Student: How does an antibody grip a patch where acidic side chains lie beside leucines and a glycine turn? Carboxylates need polar partners, leucines favor burial, and glycines offer only backbone. That is the problem at this site on the purine-binding chemotaxis protein CheW.

The target sequence is: MEKQIIIFTLGEKHYAVNSDQVEEISKMMDSTVVPNAPKHIRGLINLRGNVVALVNLSELLRLKEKECYNNIVIMNKEDEKIGILVTEVKEVLKIQDEDIEKVSGDGKNGVVGIIQLGGNLVNYIDLERIIS

The starting antibody Fv is: VH: EVQLVQSGAEVKKPGSSVKVSCKASGGSFSKHYMSWVRQAPGQGLEWMGGILLNTDTLNYAQKFQGRVTITADESTSTAYMELSSLRSEDTAVYYCARGDGLRMSPLIWGQGTLVTVSS VL: NFMLTQPHSVSESPGKTVTISCTRSSGDIGEVSVYWYQQRPGSAPTTVIYRNDKRPSGVPDRFSGSIDSSSNSASLTISGLKTEDEADYYCQSLDNSVRVLVFGGGTKLTVL

In silico complex, binder last:
């Protein structure tokens, strides 16, 4: 089965998500700080009249990354839009299901597979699992 | 059905260069890794490097770094391997091999190109 | 960097079963998939096993592959040996830390 993935970075590490989980991709924009918000909430933006919470994916994945974000990955969750902060969106690729090697663990950290791209390893993640 | 057809045998002098071509039939050329593997007479298989156009990925074995150049042309579905500063030890059959999708490991092999380096 | 070690040669009679081993010198054999290639004299290699245990279309089901974590090895098993199986066999894996393909030294199978 063919699927389309979006490849992005968190720091130097490469991640991929199914494009079906992504509404749109934008450049980073100024956000309004929310006092006393959870650590993974960077702030709020107004996206065409909708208030969108910006979520720090590195915090959710417990990564030691510098806070440098060039892109926002917009997803829908239960009729709400959520903005996922990433270092940089690199590309969009069409791949086959067999290109994804399933992780033999339970996938608790949201990584559900590994993709080899010419010897480079890309972490395939499920955004809905991570954000839930 | 995918076939890889390589250019014909070559006889070269030491110090010169050789460029071997590998034309793929079938679609999705840029979505498959293409490796170059050589085999000296009576010896095993030795990976040289490869290319994946879809992600602009280029890999070279350390032994050949600086002497090998791998390129590809999507419009003609053709990969190329150029080996410079040839020595007698470079006499071998050179194979192109299409990877298992995006993986580097070969799945489909070309027929081979004999390169003979002699004075 | 790791090496893949194969026996230099094996032999067996038609109709019997042979197993060719491929032992990884360091790191886990299960880290990256193992592939097997058959090369008849004067011919290009062909793939007989990919991703440890899968057969390409056209490869008879008497060819099988397996992984043994306890011995850190892969195996190619050929049952019902035929004289046409006489060839050199190579295992191969990826060293993903340095992004290079590693081939075993090859095994010459003689069918007597």
């Amino acid at each position: 089965m063919e699927k389309q993935i979006i490849i992005f970075t968190l720091g130097e590490k490469h991640y991929a998500v199914n494009s079906d989980q992504v509404e749109e991709i934008s450049k980073m924009m100024d956000s309004t700080v929310v006092p006393n918000a959870p650590k993974h909430i960077r702030g709020l933006i107004n996206l065409r009249g909708n208030v969108v919470a910006l979520v720090n994916l590195s915090e959710l994945l417990r990564l030691k990354e510098k806070e440098c974000y060039n892109n926002i990955v917009i997803m829908n969750k239960e009729d709400e839009k959520i903005g996922i902060l990433v270092t940089e969106v690199k590309e969009v690729l069409k791949i086959q299901d067999e290109d994804i090697e399933k992780v033999s663990g339970d996938g608790k950290n949201g990584v559900v597979g590994i993709i080899q791209l010419g010897g480079n390893l890309v972490n395939y993640i499920d955004l809905e699992r991570i954000i839930s | 059905e995918v076939q890889l057809v390589q250019s014909g045998a070559e006889v070269k002098k030491p110090g010169s260069s050789v460029k071997v071509s590998c034309k793929a039939s079938g679609g999705s050329f840029s979505k498959h890794y293409m490796s170059w593997v050589r085999q000296a007479p009576g010896q095993g298989l030795e990976w040289m490097g490869g290319i994946l156009l879809n992600t602009d990925t280029l890999n070279y074995a350390q032994k050949f770094q600086g002497r090998v150049t791998i390129t590809a042309d999507e419009s003609t579905s053709t990969a190329y391997m150029e080996l410079s500063s040839l020595r007698s030890e470079d006499t071998a059959v050179y194979y192109c091999a299409r990877g298992d999708g995006l993986r580097m490991s070969p799945l489909i092999w070309g027929q081979g190109t004999l390169v003979t380096v002699s004075s | 960097n790791f090496m893949l070690t194969q026996p230099h040669s094996v032999s067996e009679s038609p109709g019997k079963t042979v197993t060719i081993s491929c032992t990884r010198s360091s790191g886990d054999i299960g880290e990256v998939s193992v592939y097997w290639y058959q090369q008849r004299p004067g011919s290009a290699p062909t793939t007989v096993i990919y991703r440890n245990d899968k057969r390409p279309s056209g490869v008879p089901d008497r060819f099988s592959g397996s992984i043994d974590s306890s011995s850190n090895s892969a195996s190619l098993t050929i049952s019902g040996l035929k004289t046409e199986d006489e060839a050199d066999y190579y295992c191969q894996s990826l060293d993903n830390s340095v992004r290079v393909l590693v081939f075993g030294g090859g095994t010459k199978l003689t069918v007597l």

Tutor: Every structure here is computed rather than measured, as is every verdict on whether a substitution strengthens binding, weakens it or leaves it alone. Numbering runs sequentially along each chain, not by an antibody scheme.

Student: Light-chain Arg51, in CDR-L2, rests against target Glu98. What does Arg51Asn do?

Tutor: Predicted affinity decreases sharply, and the complex has no reliable pose. Asparagine gives up both reach and positive charge, either of which may matter beside a glutamate. The starting design remains the running best.

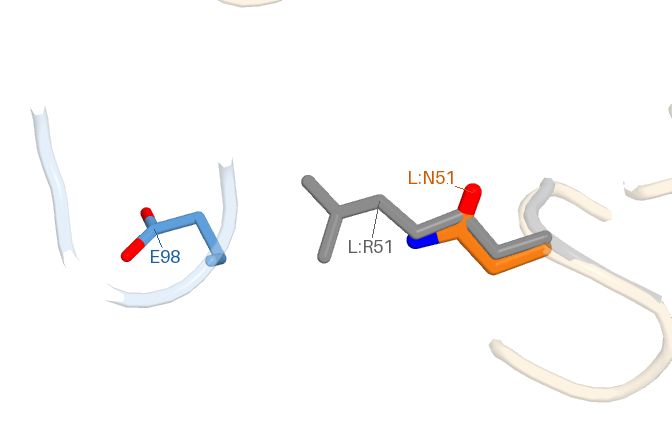
Light-chain Arg51Asn is laid onto the earlier pose near target Glu98, with the old side chain gray, the new one orange and the target blue. Each close-up shows one of several predicted models, with close polar atoms joined by dashes; a bond that most other predictions lack is treated as absent in the text.

Student: And light-chain Arg51His, at that same contact with target Glu98?

Tutor: Computed binding again goes far down, with no trustworthy placement. Histidine is short and mostly neutral, so it probably cannot stand in for arginine here.

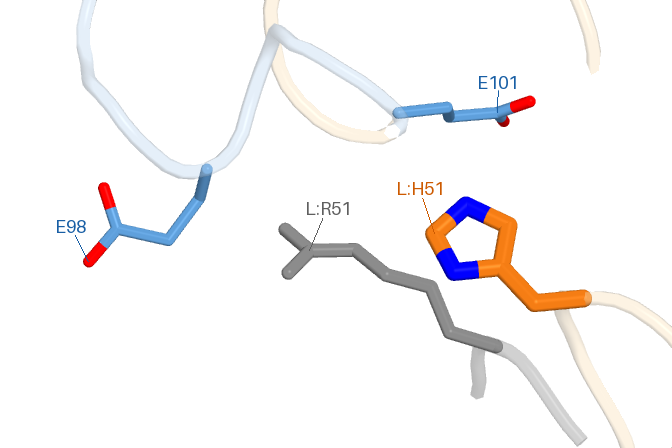
Light-chain Arg51His is shown with target Glu98 and Glu101.

Student: Heavy-chain Tyr33, in CDR-H1, lies against target Gly118. What about Tyr33Gln?

Tutor: The modelled interaction gets much weaker, and no dependable pose emerges. Glycine leaves its backbone exposed, and a flat ring likely covers it better than a flexible amide.

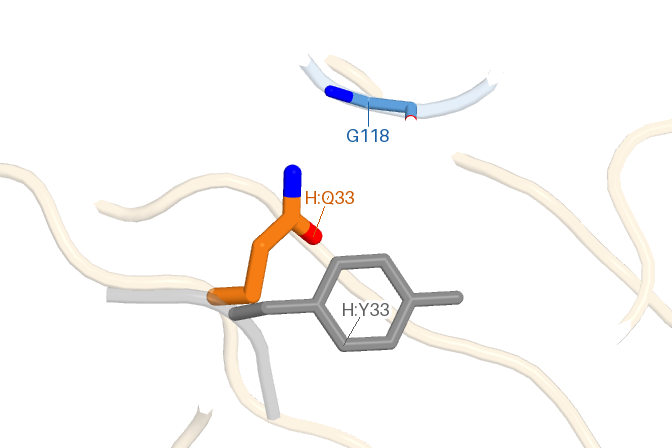
Heavy-chain Tyr33Gln is shown with target Gly118.

Student: Light-chain Val32, in CDR-L1, grazes target Gln116. How does Val32Leu fare?

Tutor: Predicted affinity increases, making this candidate the running best. Leucine brushes target Glu101 as well as Gln116. Its extra reach may fill a gap, though such faint contacts explain little.

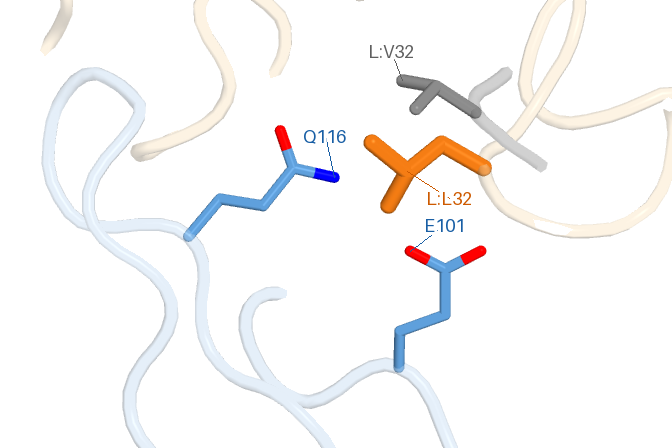
Light-chain Val32Leu is shown with target Glu101 and Gln116.

Student: Light-chain Arg99, in CDR-L3, sits against target Gly119 and hydrogen-bonds to Asn120. What follows from Arg99Leu?

Tutor: Computed binding goes down, so arginine stays. Leucine still meets target Gly119, but its side chain cannot hydrogen-bond to Asn120, which is the likely cost.

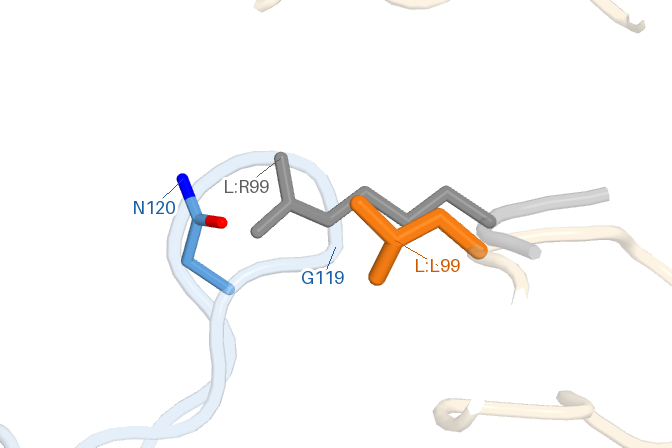
Light-chain Arg99Leu is shown with target Gly119 and Asn120.

Student: In the same loop, light-chain Leu94 just reaches target Gln116. What about Leu94Val?

Tutor: Predicted affinity is essentially unchanged, and leucine is kept. The shorter valine has no lasting target contact, suggesting that the original touch contributes little.

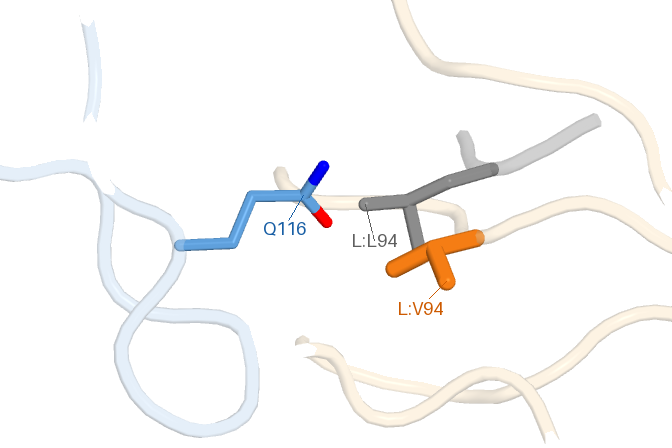
Light-chain Leu94Val is shown with target Gln116.

Student: Heavy-chain Met104, in CDR-H3, covers target Gly118 and Gly119. What happens with Met104Gly?

Tutor: There is a large decrease in predicted affinity, and the pose becomes uncertain. Removing the side chain probably uncovers the target's turn, and glycine may also loosen the antibody loop.

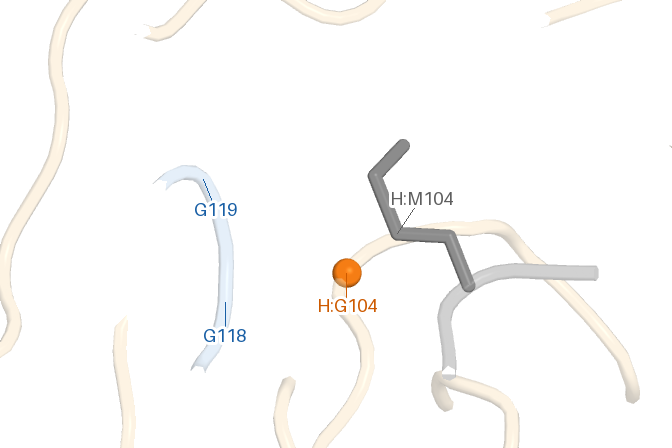
Heavy-chain Met104Gly is shown with target Gly118 and Gly119.

Student: Nearby, heavy-chain Leu102 contacts target Ile95, Asp99 and Leu117, and its backbone hydrogen-bonds to Asp99. And Leu102Phe?

Tutor: Computed binding holds about level, so leucine stays. Phenylalanine meets target Leu93 in place of Ile95, and its backbone bonds to that of Gly118 instead of to Asp99. Light-chain Arg99 gains a hydrogen bond to the target Gly119 backbone, while light-chain Ser33 loses one to target Glu101. These exchanges plausibly cancel.

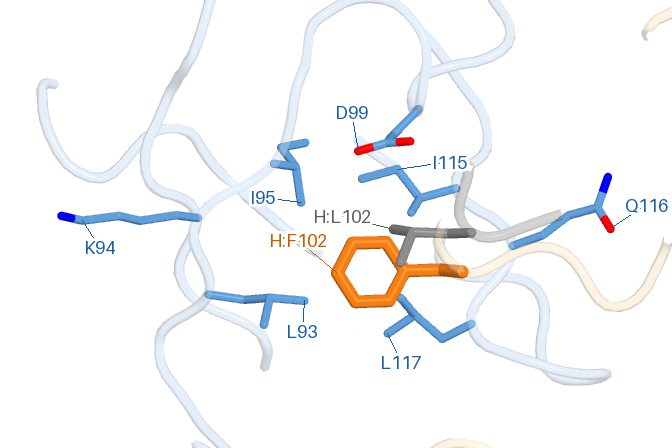
Heavy-chain Leu102Phe is shown with target residues including Leu93, Ile95, Asp99 and Leu117.

Student: Heavy-chain Asn54, in CDR-H2, has no consistent partner on the target. What does Asn54Leu do?

Tutor: The modelled interaction gets stronger, and this candidate becomes the running best. The leucine settles against target Leu93, and light-chain Arg99 adds packing against target Asn120. Burying the two leucines together is the probable benefit.

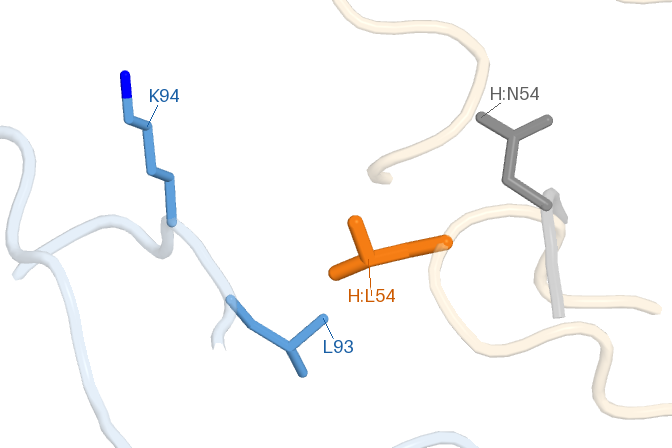
Heavy-chain Asn54Leu is shown with target Leu93 and Lys94.

Student: Its neighbor, heavy-chain Thr55, skims target Glu91, Leu93 and Leu117. How about Thr55Ser?

Tutor: Predicted affinity stays about the same, and threonine is retained. Serine rests against target Leu117, so the methyl group seems dispensable.

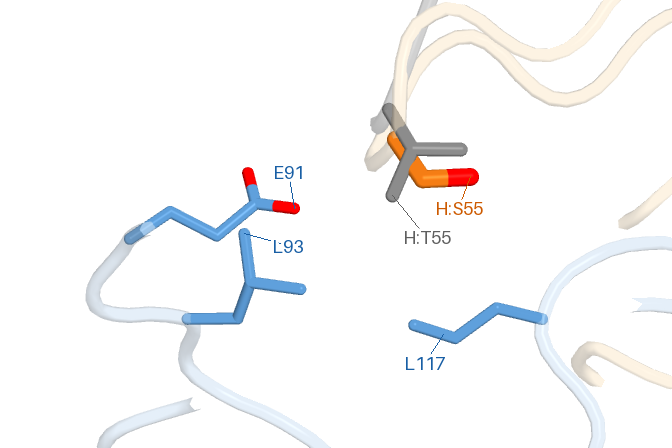
Heavy-chain Thr55Ser is shown with target Glu91, Leu93 and Leu117.

Student: Heavy-chain Leu52, also in CDR-H2, presses against target Leu117. What comes of Leu52His?

Tutor: Computed binding goes down. Histidine leaves target Leu117 and only grazes Gly118. Heavy-chain Leu102 switches its backbone hydrogen bond from target Gly118 to Asp99, and light-chain Arg99 loses its packing against target Asn120. A polar ring apparently suits this nonpolar spot less well.

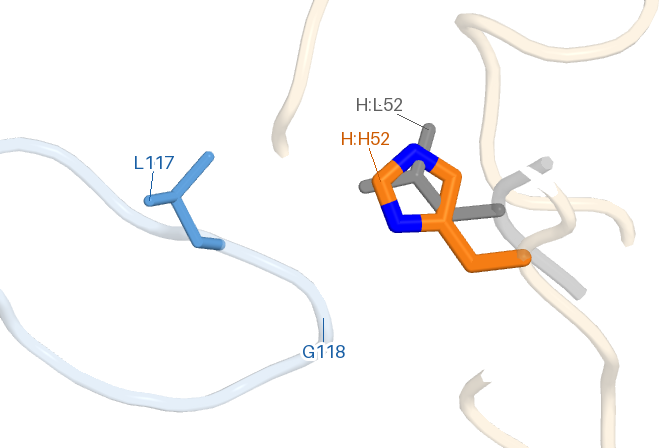
Heavy-chain Leu52His is shown with target Leu117 and Gly118.

Student: In the running best, light-chain Arg51 only brushes target Glu98. What does Arg51Lys give?

Tutor: The modelled interaction gets weaker, and lysine holds no stable target contact. Positive charge alone therefore seems insufficient. Together with asparagine and histidine, this points to arginine's reach or its guanidinium group, although its slight contact does not fully explain the sensitivity.

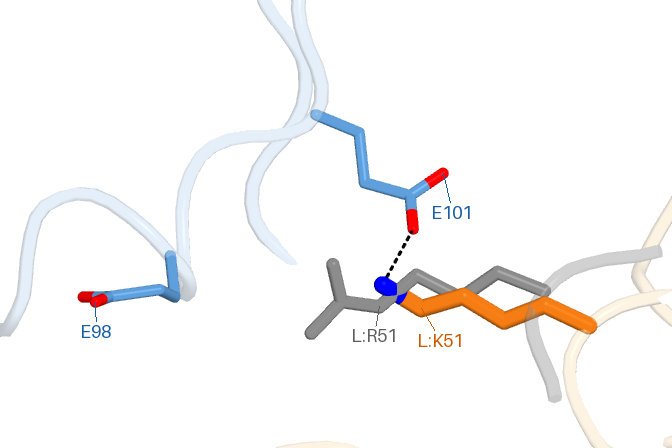
Light-chain Arg51Lys is shown with target Glu98 and Glu101.

Student: Heavy-chain Thr57, in CDR-H2, lightly touches target Gly118 and Asn120. What about Thr57His?

Tutor: Computed binding hardly moves, so threonine stays. Histidine lies against target Leu117 and Gly118 and hydrogen-bonds to Asn120. The added contacts bring no evident gain, perhaps because stripping water from the ring offsets them.

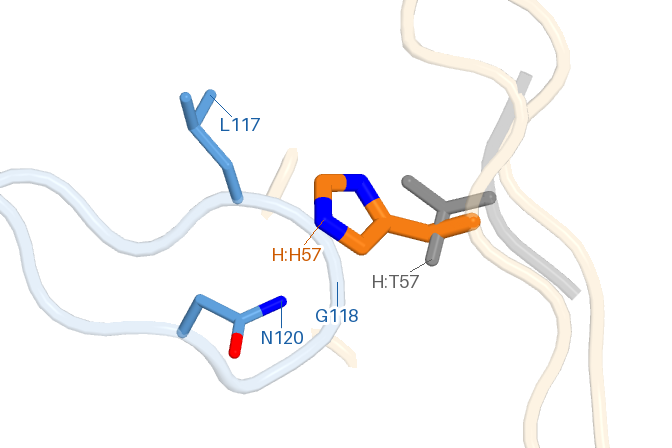
Heavy-chain Thr57His is shown with target Leu117, Gly118 and Asn120.

Student: Heavy-chain Arg103, in CDR-H3, hydrogen-bonds to the target Glu98 backbone and leans on Gln116. How does Arg103Thr fare?

Tutor: Predicted affinity decreases steeply. Threonine keeps the contact with target Gln116 but loses the hydrogen bond. Light-chain Arg51 now bonds to that backbone instead, and light-chain Arg99 stops packing against target Asn120. A short, neutral side chain is probably a poor match for this acidic stretch.

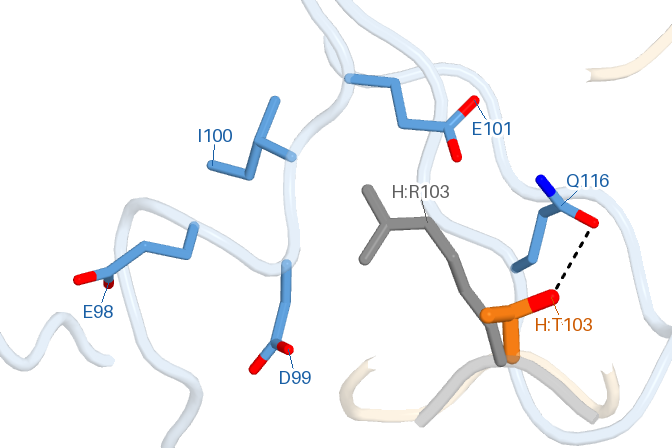
Heavy-chain Arg103Thr is shown with target Glu98, Asp99, Ile100, Glu101 and Gln116.

Student: Light-chain Asn96, in CDR-L3, sits against target Leu121. And Asn96Ala?

Tutor: Computed binding goes up, and this candidate takes over as the running best. Alanine keeps the same partner, so no new contact explains the gain. A methyl group may simply be easier to bury beside leucine than a polar amide.

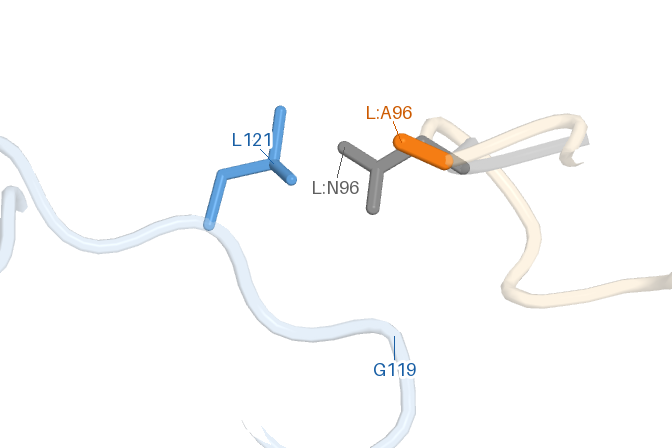
Light-chain Asn96Ala is shown with target Gly119 and Leu121.

Student: Light-chain Leu94 now grazes target Gln116 and Gly119. What does Leu94Arg do?

Tutor: Predicted affinity decreases. Arginine hydrogen-bonds to target Gln116 and the backbones of Gly118 and Gly119, and lies against Gly119. However, light-chain Ala96 loses its packing against target Leu121, as does light-chain Arg99 against target Asn120. Since valine is tolerated here, arginine's bulk or charge may be displacing its neighbors.

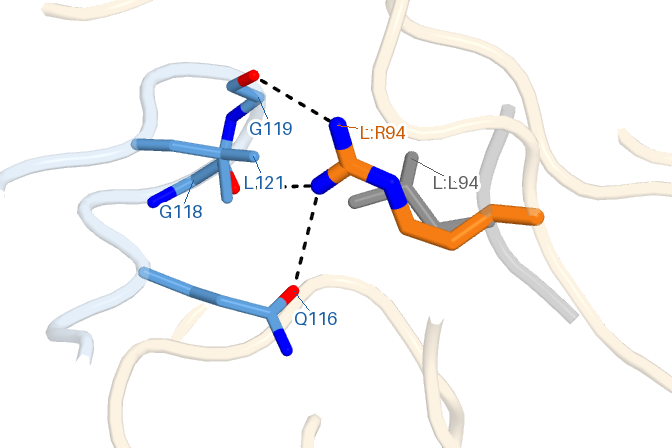
Light-chain Leu94Arg is shown with target Gln116, Gly118, Gly119 and Leu121.

Student: Which candidate is best overall?

Tutor: The one carrying heavy-chain Asn54Leu and light-chain Val32Leu/Asn96Ala. Its predicted affinity is far higher than the starting design's, and its interface is modelled with confidence.

Its sequence is: VH: EVQLVQSGAEVKKPGSSVKVSCKASGGSFSKHYMSWVRQAPGQGLEWMGGILLLTDTLNYAQKFQGRVTITADESTSTAYMELSSLRSEDTAVYYCARGDGLRMSPLIWGQGTLVTVSS VL: NFMLTQPHSVSESPGKTVTISCTRSSGDIGELSVYWYQQRPGSAPTTVIYRNDKRPSGVPDRFSGSIDSSSNSASLTISGLKTEDEADYYCQSLDASVRVLVFGGGTKLTVL

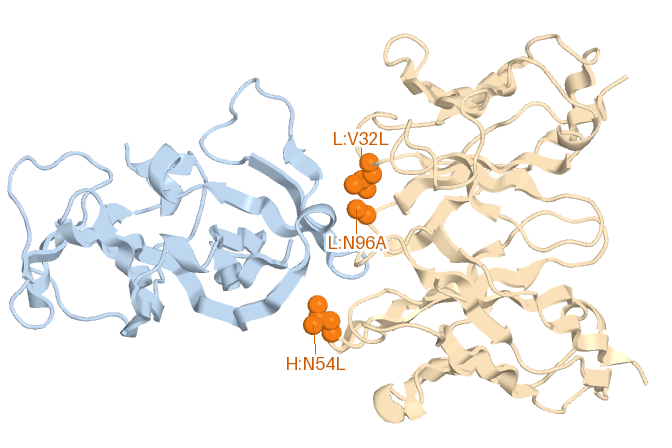
The whole final complex is shown with the target pale blue, the binder pale orange and the side chains that differ from the start as orange spheres.

Student: So what does this target want from a binder?

Tutor: At the acidic stretch, the predictions favor arginine at heavy-chain 103 and light-chain 51. In the final model, heavy-chain Arg103 bonds to the target Glu98 backbone and forms a salt bridge with Glu101. At the glycine turn, they favor broad cover from heavy-chain Tyr33 and Met104, with light-chain Arg99 hydrogen-bonding to target Asn120.

The target's leucines are best met by nonpolar groups: heavy-chain Leu52 and Leu102 at target Leu117, heavy-chain Leu54 at target Leu93, and the small light-chain Ala96 at target Leu121. Leucine is also preferred to valine at light-chain 32, while heavy-chain 55, 57 and 102 allow some variation.

The predictions disfavor replacing those arginines, uncovering the turn, putting polar groups at heavy-chain 52 or 54, and placing arginine at light-chain 94, where extra hydrogen bonds come with lost packing nearby.